# Tuning a minibinder against Protein yippee-like

The target is Protein yippee-like, from Pentapetalae.

Target sequence: MASGDYPLYSCRNCRNPLAFYSDLISTSFKAKSGQAYMFSHVINVVLGKKEDRHMITGLYTIADIYCSNCGEELGWKYVMSYDIKQRYKEGNFIVEKLKILEEN

Starting binder sequence: QPPPFQFQIDIDDPDEFIEQLRRMREQVRNFDERAREALRRQLRNMLRFLRRMPGNDSKAQRIEDAVDEFYDQFFGDAQ

Co-folded model of the target and the binder:
């Protein structure tokens, strides 16, 4: 393939580019829909209102994230963790696997 | 291939995105036709999404207004 391509994940609904492969931290997260990926950075998203949400691993401040092109709900950003054991999640983005495509 | 446009819009902190638009305003006259059309489509779709978001507050309205003003300035209906 062309050497100038930027491997990335795109929105499954509209193909809007959402994250680069190089920003993928982990594939071992879960959302209600199933497997989710953690990224250190995402692009072309709208972060919604911050809210506190109780999750299985504790209380967090999160912002849901949406595709900036089609509005599809993609996952969330961990804004703050109230448990110091979970602080490594802060600043990172969860994107549901079923919401994205791999582009090569 | 060039990287895609890279917007990240935080409804709770509109200033960073508004500043990104301000910088882009200075550069858009130098875009070729393909880049201008790609930006037009992305902003139009973004406006559609922003207008549908429930519970708009003053911060979200600032983002919508900024995109709307930018769009009208550079991509509004031309005769």

All structures here are computed, and every effect on binding is an estimate drawn from them that no experiment has tested.

## 1. F49N

With F49N on the binder, predicted binding is down against the parent sequence, which at this point is the starting design. F49, in the binder's second helix, rests against target V46, Y66 and G71. Asparagine gives up these contacts and instead hydrogen-bonds to the backbone of target C67 and S68, while binder M53 settles against target V46. A polar group must shed water to form such bonds, so they probably do not repay the lost nonpolar contact.

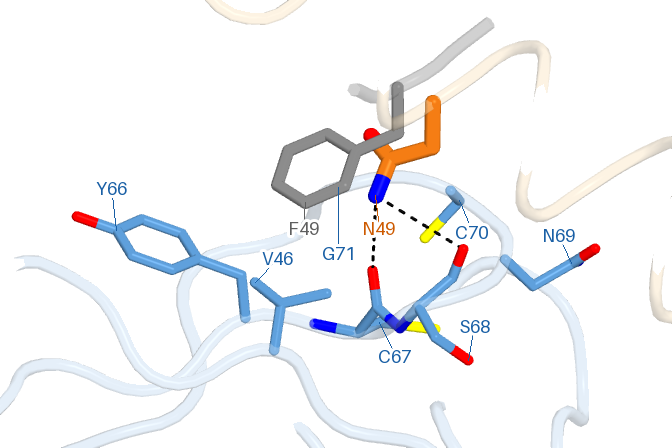
F49N, with the old side chain in gray, the new one in orange, and target residues V46 and Y66 through G71 in blue. Throughout, dashed lines are the polar contacts of just the one model drawn; a bond that most other predictions lack is treated as absent in the text.

## 2. D12W

Consider D12W. Relative to the parent sequence, the predicted affinity is sharply lowered. D12, in the loop after the binder's strand, forms salt bridges with target K49 and K50 and a hydrogen bond to the K50 backbone. Tryptophan lies against target G48 and K49 but makes none of these polar interactions, and neighboring binder I11 loses its backbone hydrogen bond to target L47. Extra surface seems a poor replacement for a negative charge beside these lysines.

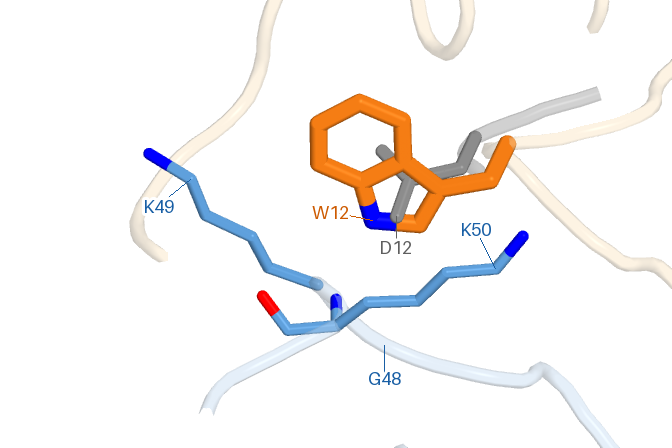
D12W beside target G48, K49 and K50.

## 3. F7Y

If the binder takes on F7Y, its engagement with the target is expected to be impaired. F7 belongs to the binder's strand and pairs, backbone to backbone, with target N44 and V45. Tyrosine adds a hydroxyl group and gains a hydrogen bond to target S68, but the pairing with V45 disappears. Accommodating the new bond may pull the strand out of its preferred position.

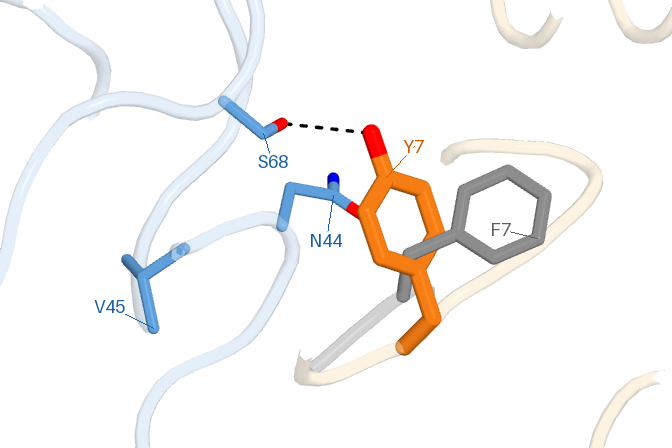
F7Y with target N44, V45 and S68.

## 4. P2I

Introduce P2I and what you get is a decline in predicted binding. P2, in the binder's N-terminal loop, only grazes target Y6, and isoleucine finds no lasting partner. Elsewhere, binder M53 gains contact with target V46. These small changes do not explain the decline.

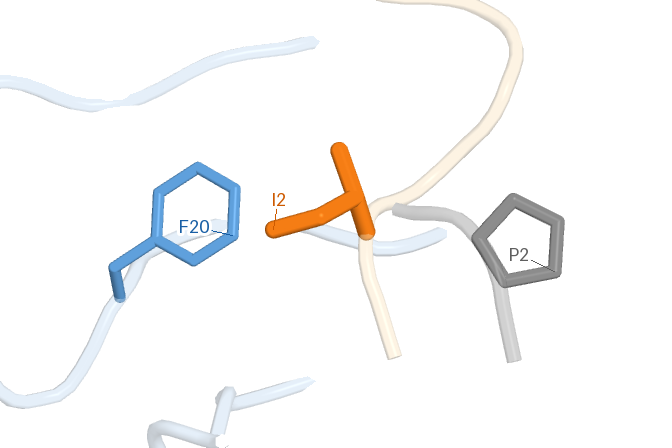
P2I near target F20, with the old binder laid onto the new pose.

## 5. D12Y

Grafting D12Y onto the parent sequence loosens its modeled grip on the target. Like tryptophan, tyrosine leans on target G48 and K49 and forfeits the salt bridges to K49 and K50. Binder I11 again loses its backbone bond to target L47, and also its contact with target V46. The penalty is smaller than with tryptophan, but the shared pattern suggests that aspartate both supplies charge and helps seat the residue before it.

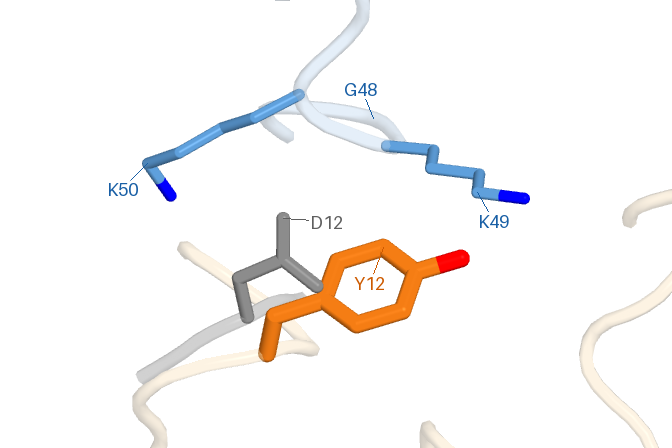
D12Y beside target G48, K49 and K50.

## 6. M53E

With M53E on the binder, computed binding falls far below that of the parent sequence. M53, in the loop after the second helix, lightly brushes target V46. Glutamate makes no stable contact, binder F7 loses its backbone pairing with target V45, and binder I11 leaves target V46. A charge next to this nonpolar patch plausibly disturbs the whole neighborhood, so even a position with little contact can be sensitive.

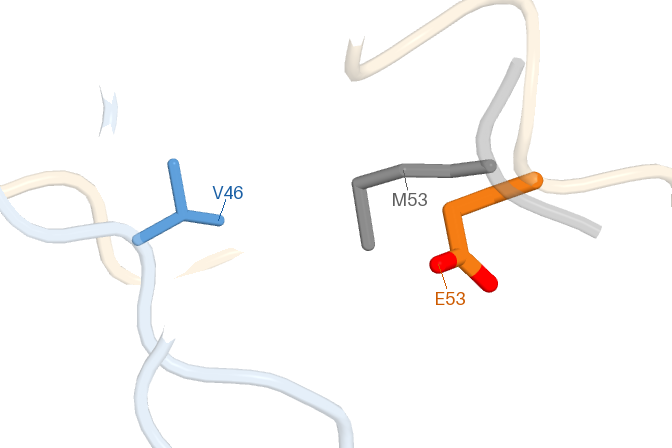
M53E near target V46.

## 7. Q1I, I9L and F49N

Consider Q1I, I9L and F49N together. The predicted affinity is much lower than the parent's. At the binder's tip, I1 loses the faint contact that glutamine has with target Y6. In the strand, L9 keeps the backbone pairing with target V45 and L47 and the contact with V46. Binder N49 again abandons the nonpolar patch, this time bonding to the backbone of target S68 and N69 and touching C70.

Binder M53 gains contact with target V46 and Y66, but binder F7 loses its bond to target V45 and binder I11 its contact with V46. F49N is unfavorable alone and probably contributes, though the further loss cannot be assigned to any one substitution.

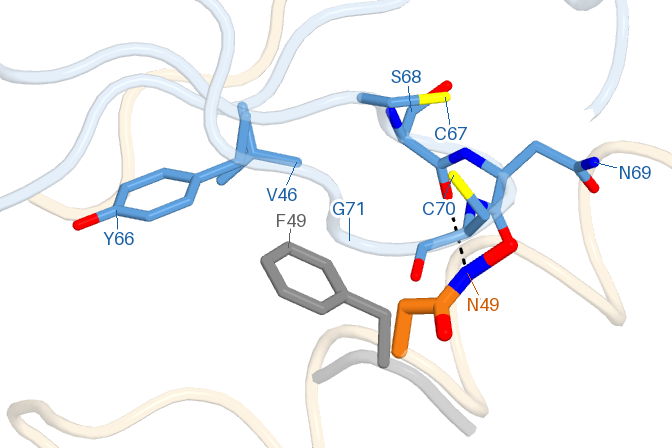
F49N in this variant, with target V46 and Y66 through G71.

## 8. I9V

If the binder takes on I9V, its engagement with the target is predicted to be enhanced, and this variant becomes the parent sequence. Valine keeps the same strand pairing with target V45 and L47 and the same side-chain contact with V46, so the contacts do not explain the gain. Both residues are beta-branched, a shape that suits strands, and the smaller one may simply fit more easily.

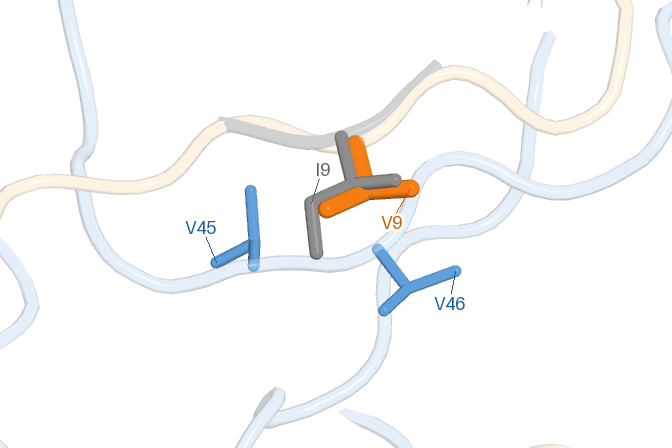
I9V against target V45 and V46.

## 9. P4I and Q8V

Introduce P4I and Q8V and you get an improvement in predicted binding, so both join I9V in the parent sequence. In the N-terminal loop, binder P4 has no lasting contact, whereas I4 reaches target P17. In the strand, binder Q8 bonds to the backbone of target V42 and lies against L47 and F93, while V8 only skims target V42 through V45 and L47. Binder F5 gains a backbone hydrogen bond to target N44, and binder P3 loses contact with target F20.

The new nonpolar contact and valine's preference for strands are both plausible causes, and this variant cannot separate them.

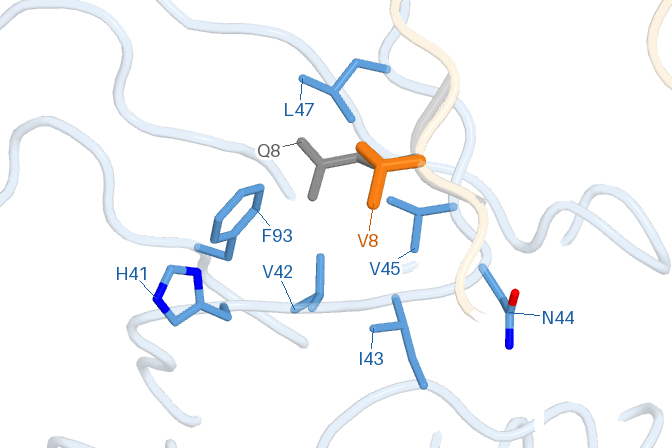
Q8V with target H41 through V45, L47 and F93.

## 10. F49V

Grafting F49V onto the parent sequence leaves its predicted grip about unchanged, and the parent is kept. Valine touches target C70 and G71 but no longer reaches V46 or Y66. Binder M53 picks up target Y66, and binder I4 gains contact with target M1. Set beside the asparagine result, this suggests that the ring is dispensable if the position stays nonpolar.

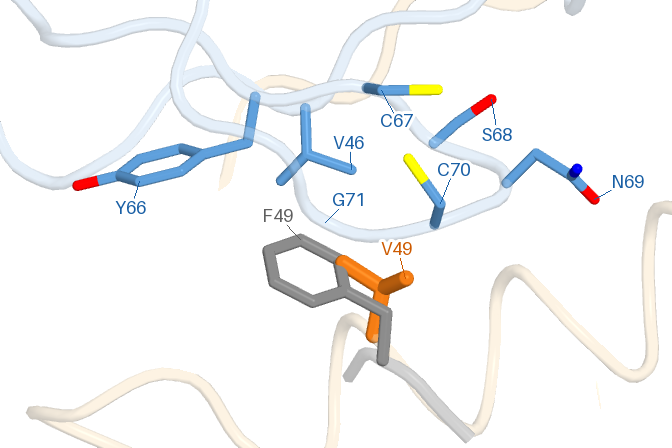
F49V with target V46 and Y66 through G71.

## 11. R34A and F49V

With R34A and F49V on the binder, predicted binding is roughly flat, and the parent sequence stays. Position 34, in the second helix, has no persistent target contact as either arginine or alanine. Binder V49 again sits on target C70 and G71 while binder M53 covers target Y66. Binder I11 loses contact with target V46 at no evident cost.

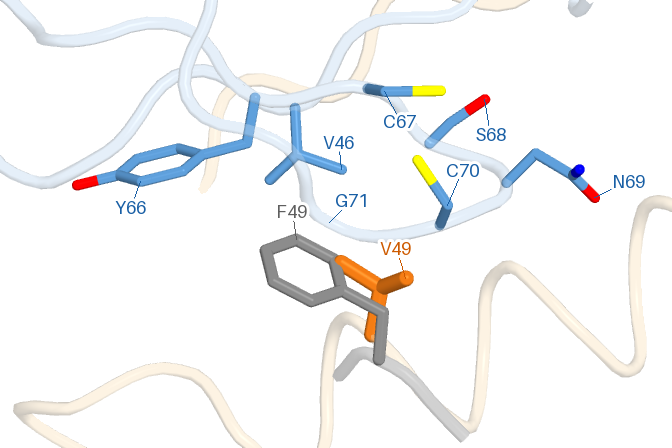
F49V in this variant, alongside target V46 and Y66 through G71.

## 12. V9G and R52K

Consider V9G with R52K. Relative to the parent sequence, the computed affinity is greatly lowered. Glycine retains the strand's backbone bonds to target V45 and L47 but has no side chain to cover V46, which binder I11 and M53 also leave. In the second helix, binder K52 lacks the hydrogen bond that arginine makes to the backbone of target C70. Uncovering V46 and making the strand more flexible are likely costs, but the lost arginine bond may matter too.

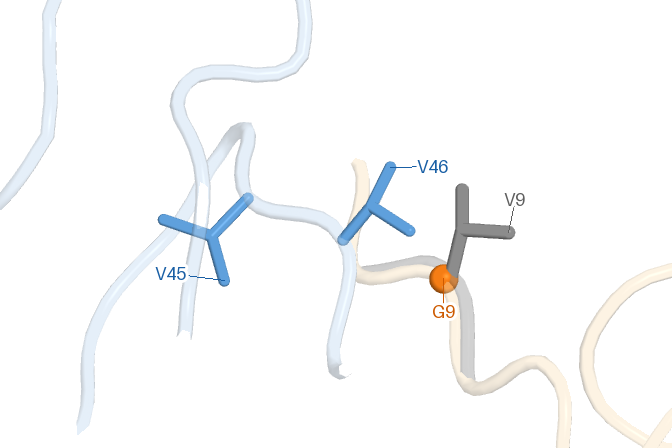
V9G opposite target V45 and V46.

## 13. Q6R, I11L and F49V

If the binder takes on Q6R, I11L and F49V, its engagement is expected to be enhanced, and all three enter the parent sequence. Just before the strand, binder R6 keeps glutamine's contacts with target F20 and I43 and adds a salt bridge to target D5, a job suited to a long chain with a charged tip. Just after the strand, binder L11 retains contact with target V46 and K49 and the pairing with L47, drops G48, and adds a backbone hydrogen bond to K49.

Binder V49 sits on target C70 and G71, and binder M53 shifts from target V46 to Y66. Since F49V alone is neutral, the gain probably involves Q6R, I11L or the combination.

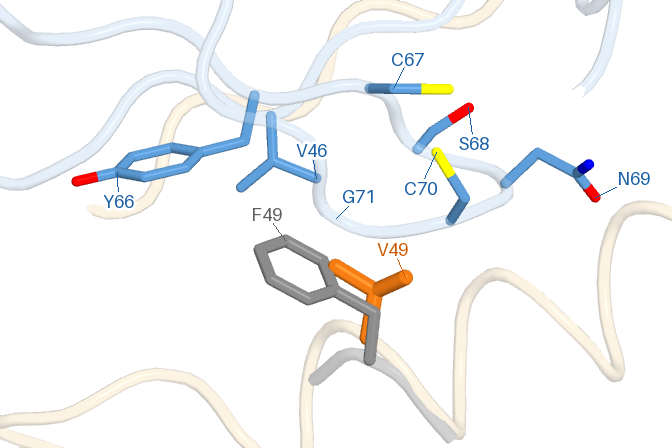
F49V in this variant, facing target V46 and Y66 through G71.

## 14. R6Y and D57I

Introduce R6Y and D57I and the result is a steep decline in predicted binding. Binder Y6 still lies against target F20 and I43 but cannot form the salt bridge to D5. In the loop before the third helix, binder I57 loses aspartate's salt bridge to target K49. That lysine also loses its hydrogen bond with binder L11 and its close packing with binder D12. Charge pairing appears important, although the share of each substitution is unknown.

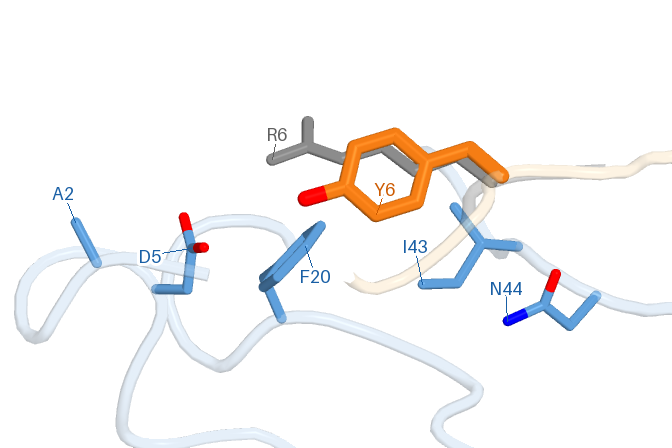
R6Y among target A2, D5, F20, I43 and N44.

## 15. D10R, L11M and A60L

Grafting D10R, L11M and A60L onto the parent sequence loosens its predicted grip. In the strand, binder R10 still touches target L47 but brings a positive charge close to target K50 and K77. Binder M11 loses leucine's hydrogen bonds and nonpolar contacts, merely grazing target L47. Position 60, in the third helix, has no lasting target contact either way.

Binder V9 also leaves target V46, and binder D12 loses its salt bridge to target K49. New contacts, including a backbone bond between binder M46 and target S68, evidently do not compensate. Charge repulsion and an unseated loop are plausible causes, but neither is isolated.

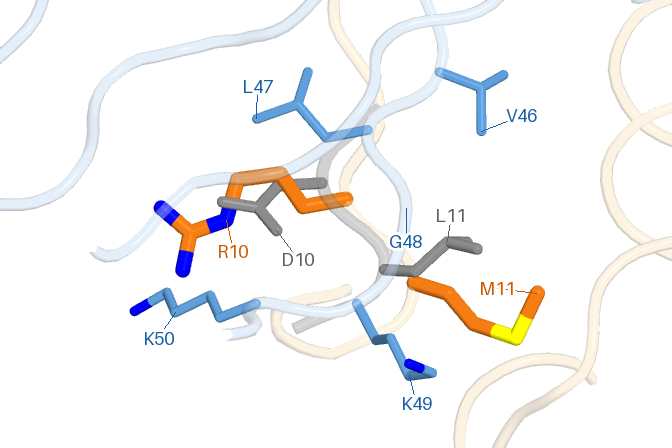
L11M and D10R along target V46 through K50.

## 16. S58P

With S58P on the binder, modeled binding is about level with the parent sequence, which is retained. Neither residue makes a stable target contact from this site at the start of the third helix, where proline is often tolerated. Binder R52 gains a hydrogen bond to the backbone of target C70, while binder L11 loses its bond to target K49.

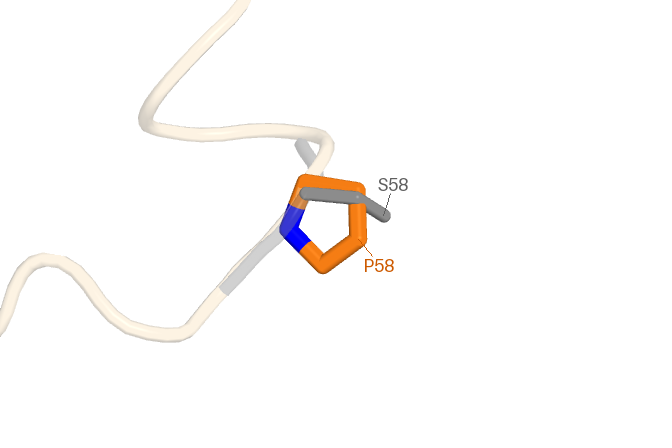
S58P, with no target residue close enough to be drawn.

## The resulting design

The best design is variant 13, which carries P4I, Q6R, Q8V, I9V, I11L and F49V. It is predicted to bind far better than the starting design, and its interface is modeled with confidence.

Final binder sequence: QPPIFRFVVDLDDPDEFIEQLRRMREQVRNFDERAREALRRQLRNMLRVLRRMPGNDSKAQRIEDAVDEFYDQFFGDAQ

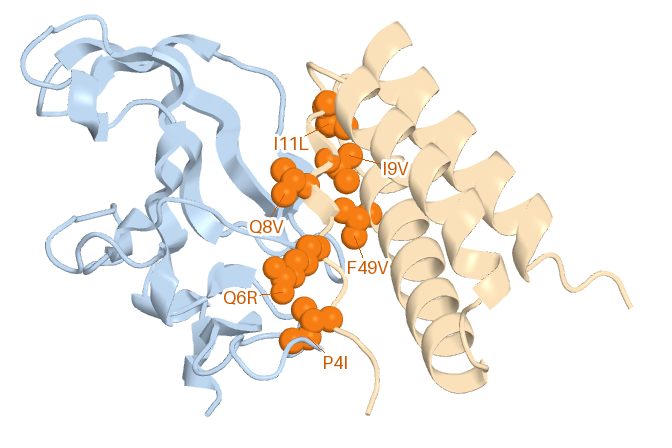
The final complex, with the target in pale blue, the binder in pale orange, and side chains that differ from the start as orange spheres.

## What this target wants from a binder

The predictions favor a binder that pairs its backbone with target N44, V45 and L47 through positions 7, 9 and 11, and covers target V46 with nonpolar side chains, here V9, L11 and L50. Valine is preferred to isoleucine at binder position 9, and phenylalanine to tyrosine at position 7.

Around this core, they favor complementary charges: binder D12 and D57 at target K49, and binder R6 at target D5. Nonpolar residues complete the interface, with binder I4 at target P17, binder M53 at target Y66, and either valine or phenylalanine at binder position 49. Binder Q42 and N45 add hydrogen bonds to target N44 and N69, though neither is varied here.

On the binder, the predictions argue against aromatic residues at position 12, asparagine at 49, glutamate at 53 and isoleucine at 2. With less certainty, because they appear only in combinations, they also disfavor glycine at 9, arginine at 10, methionine at 11 and removing the charges at 6 and 57. In these models, a new contact seldom pays when it costs strand pairing or a salt bridge.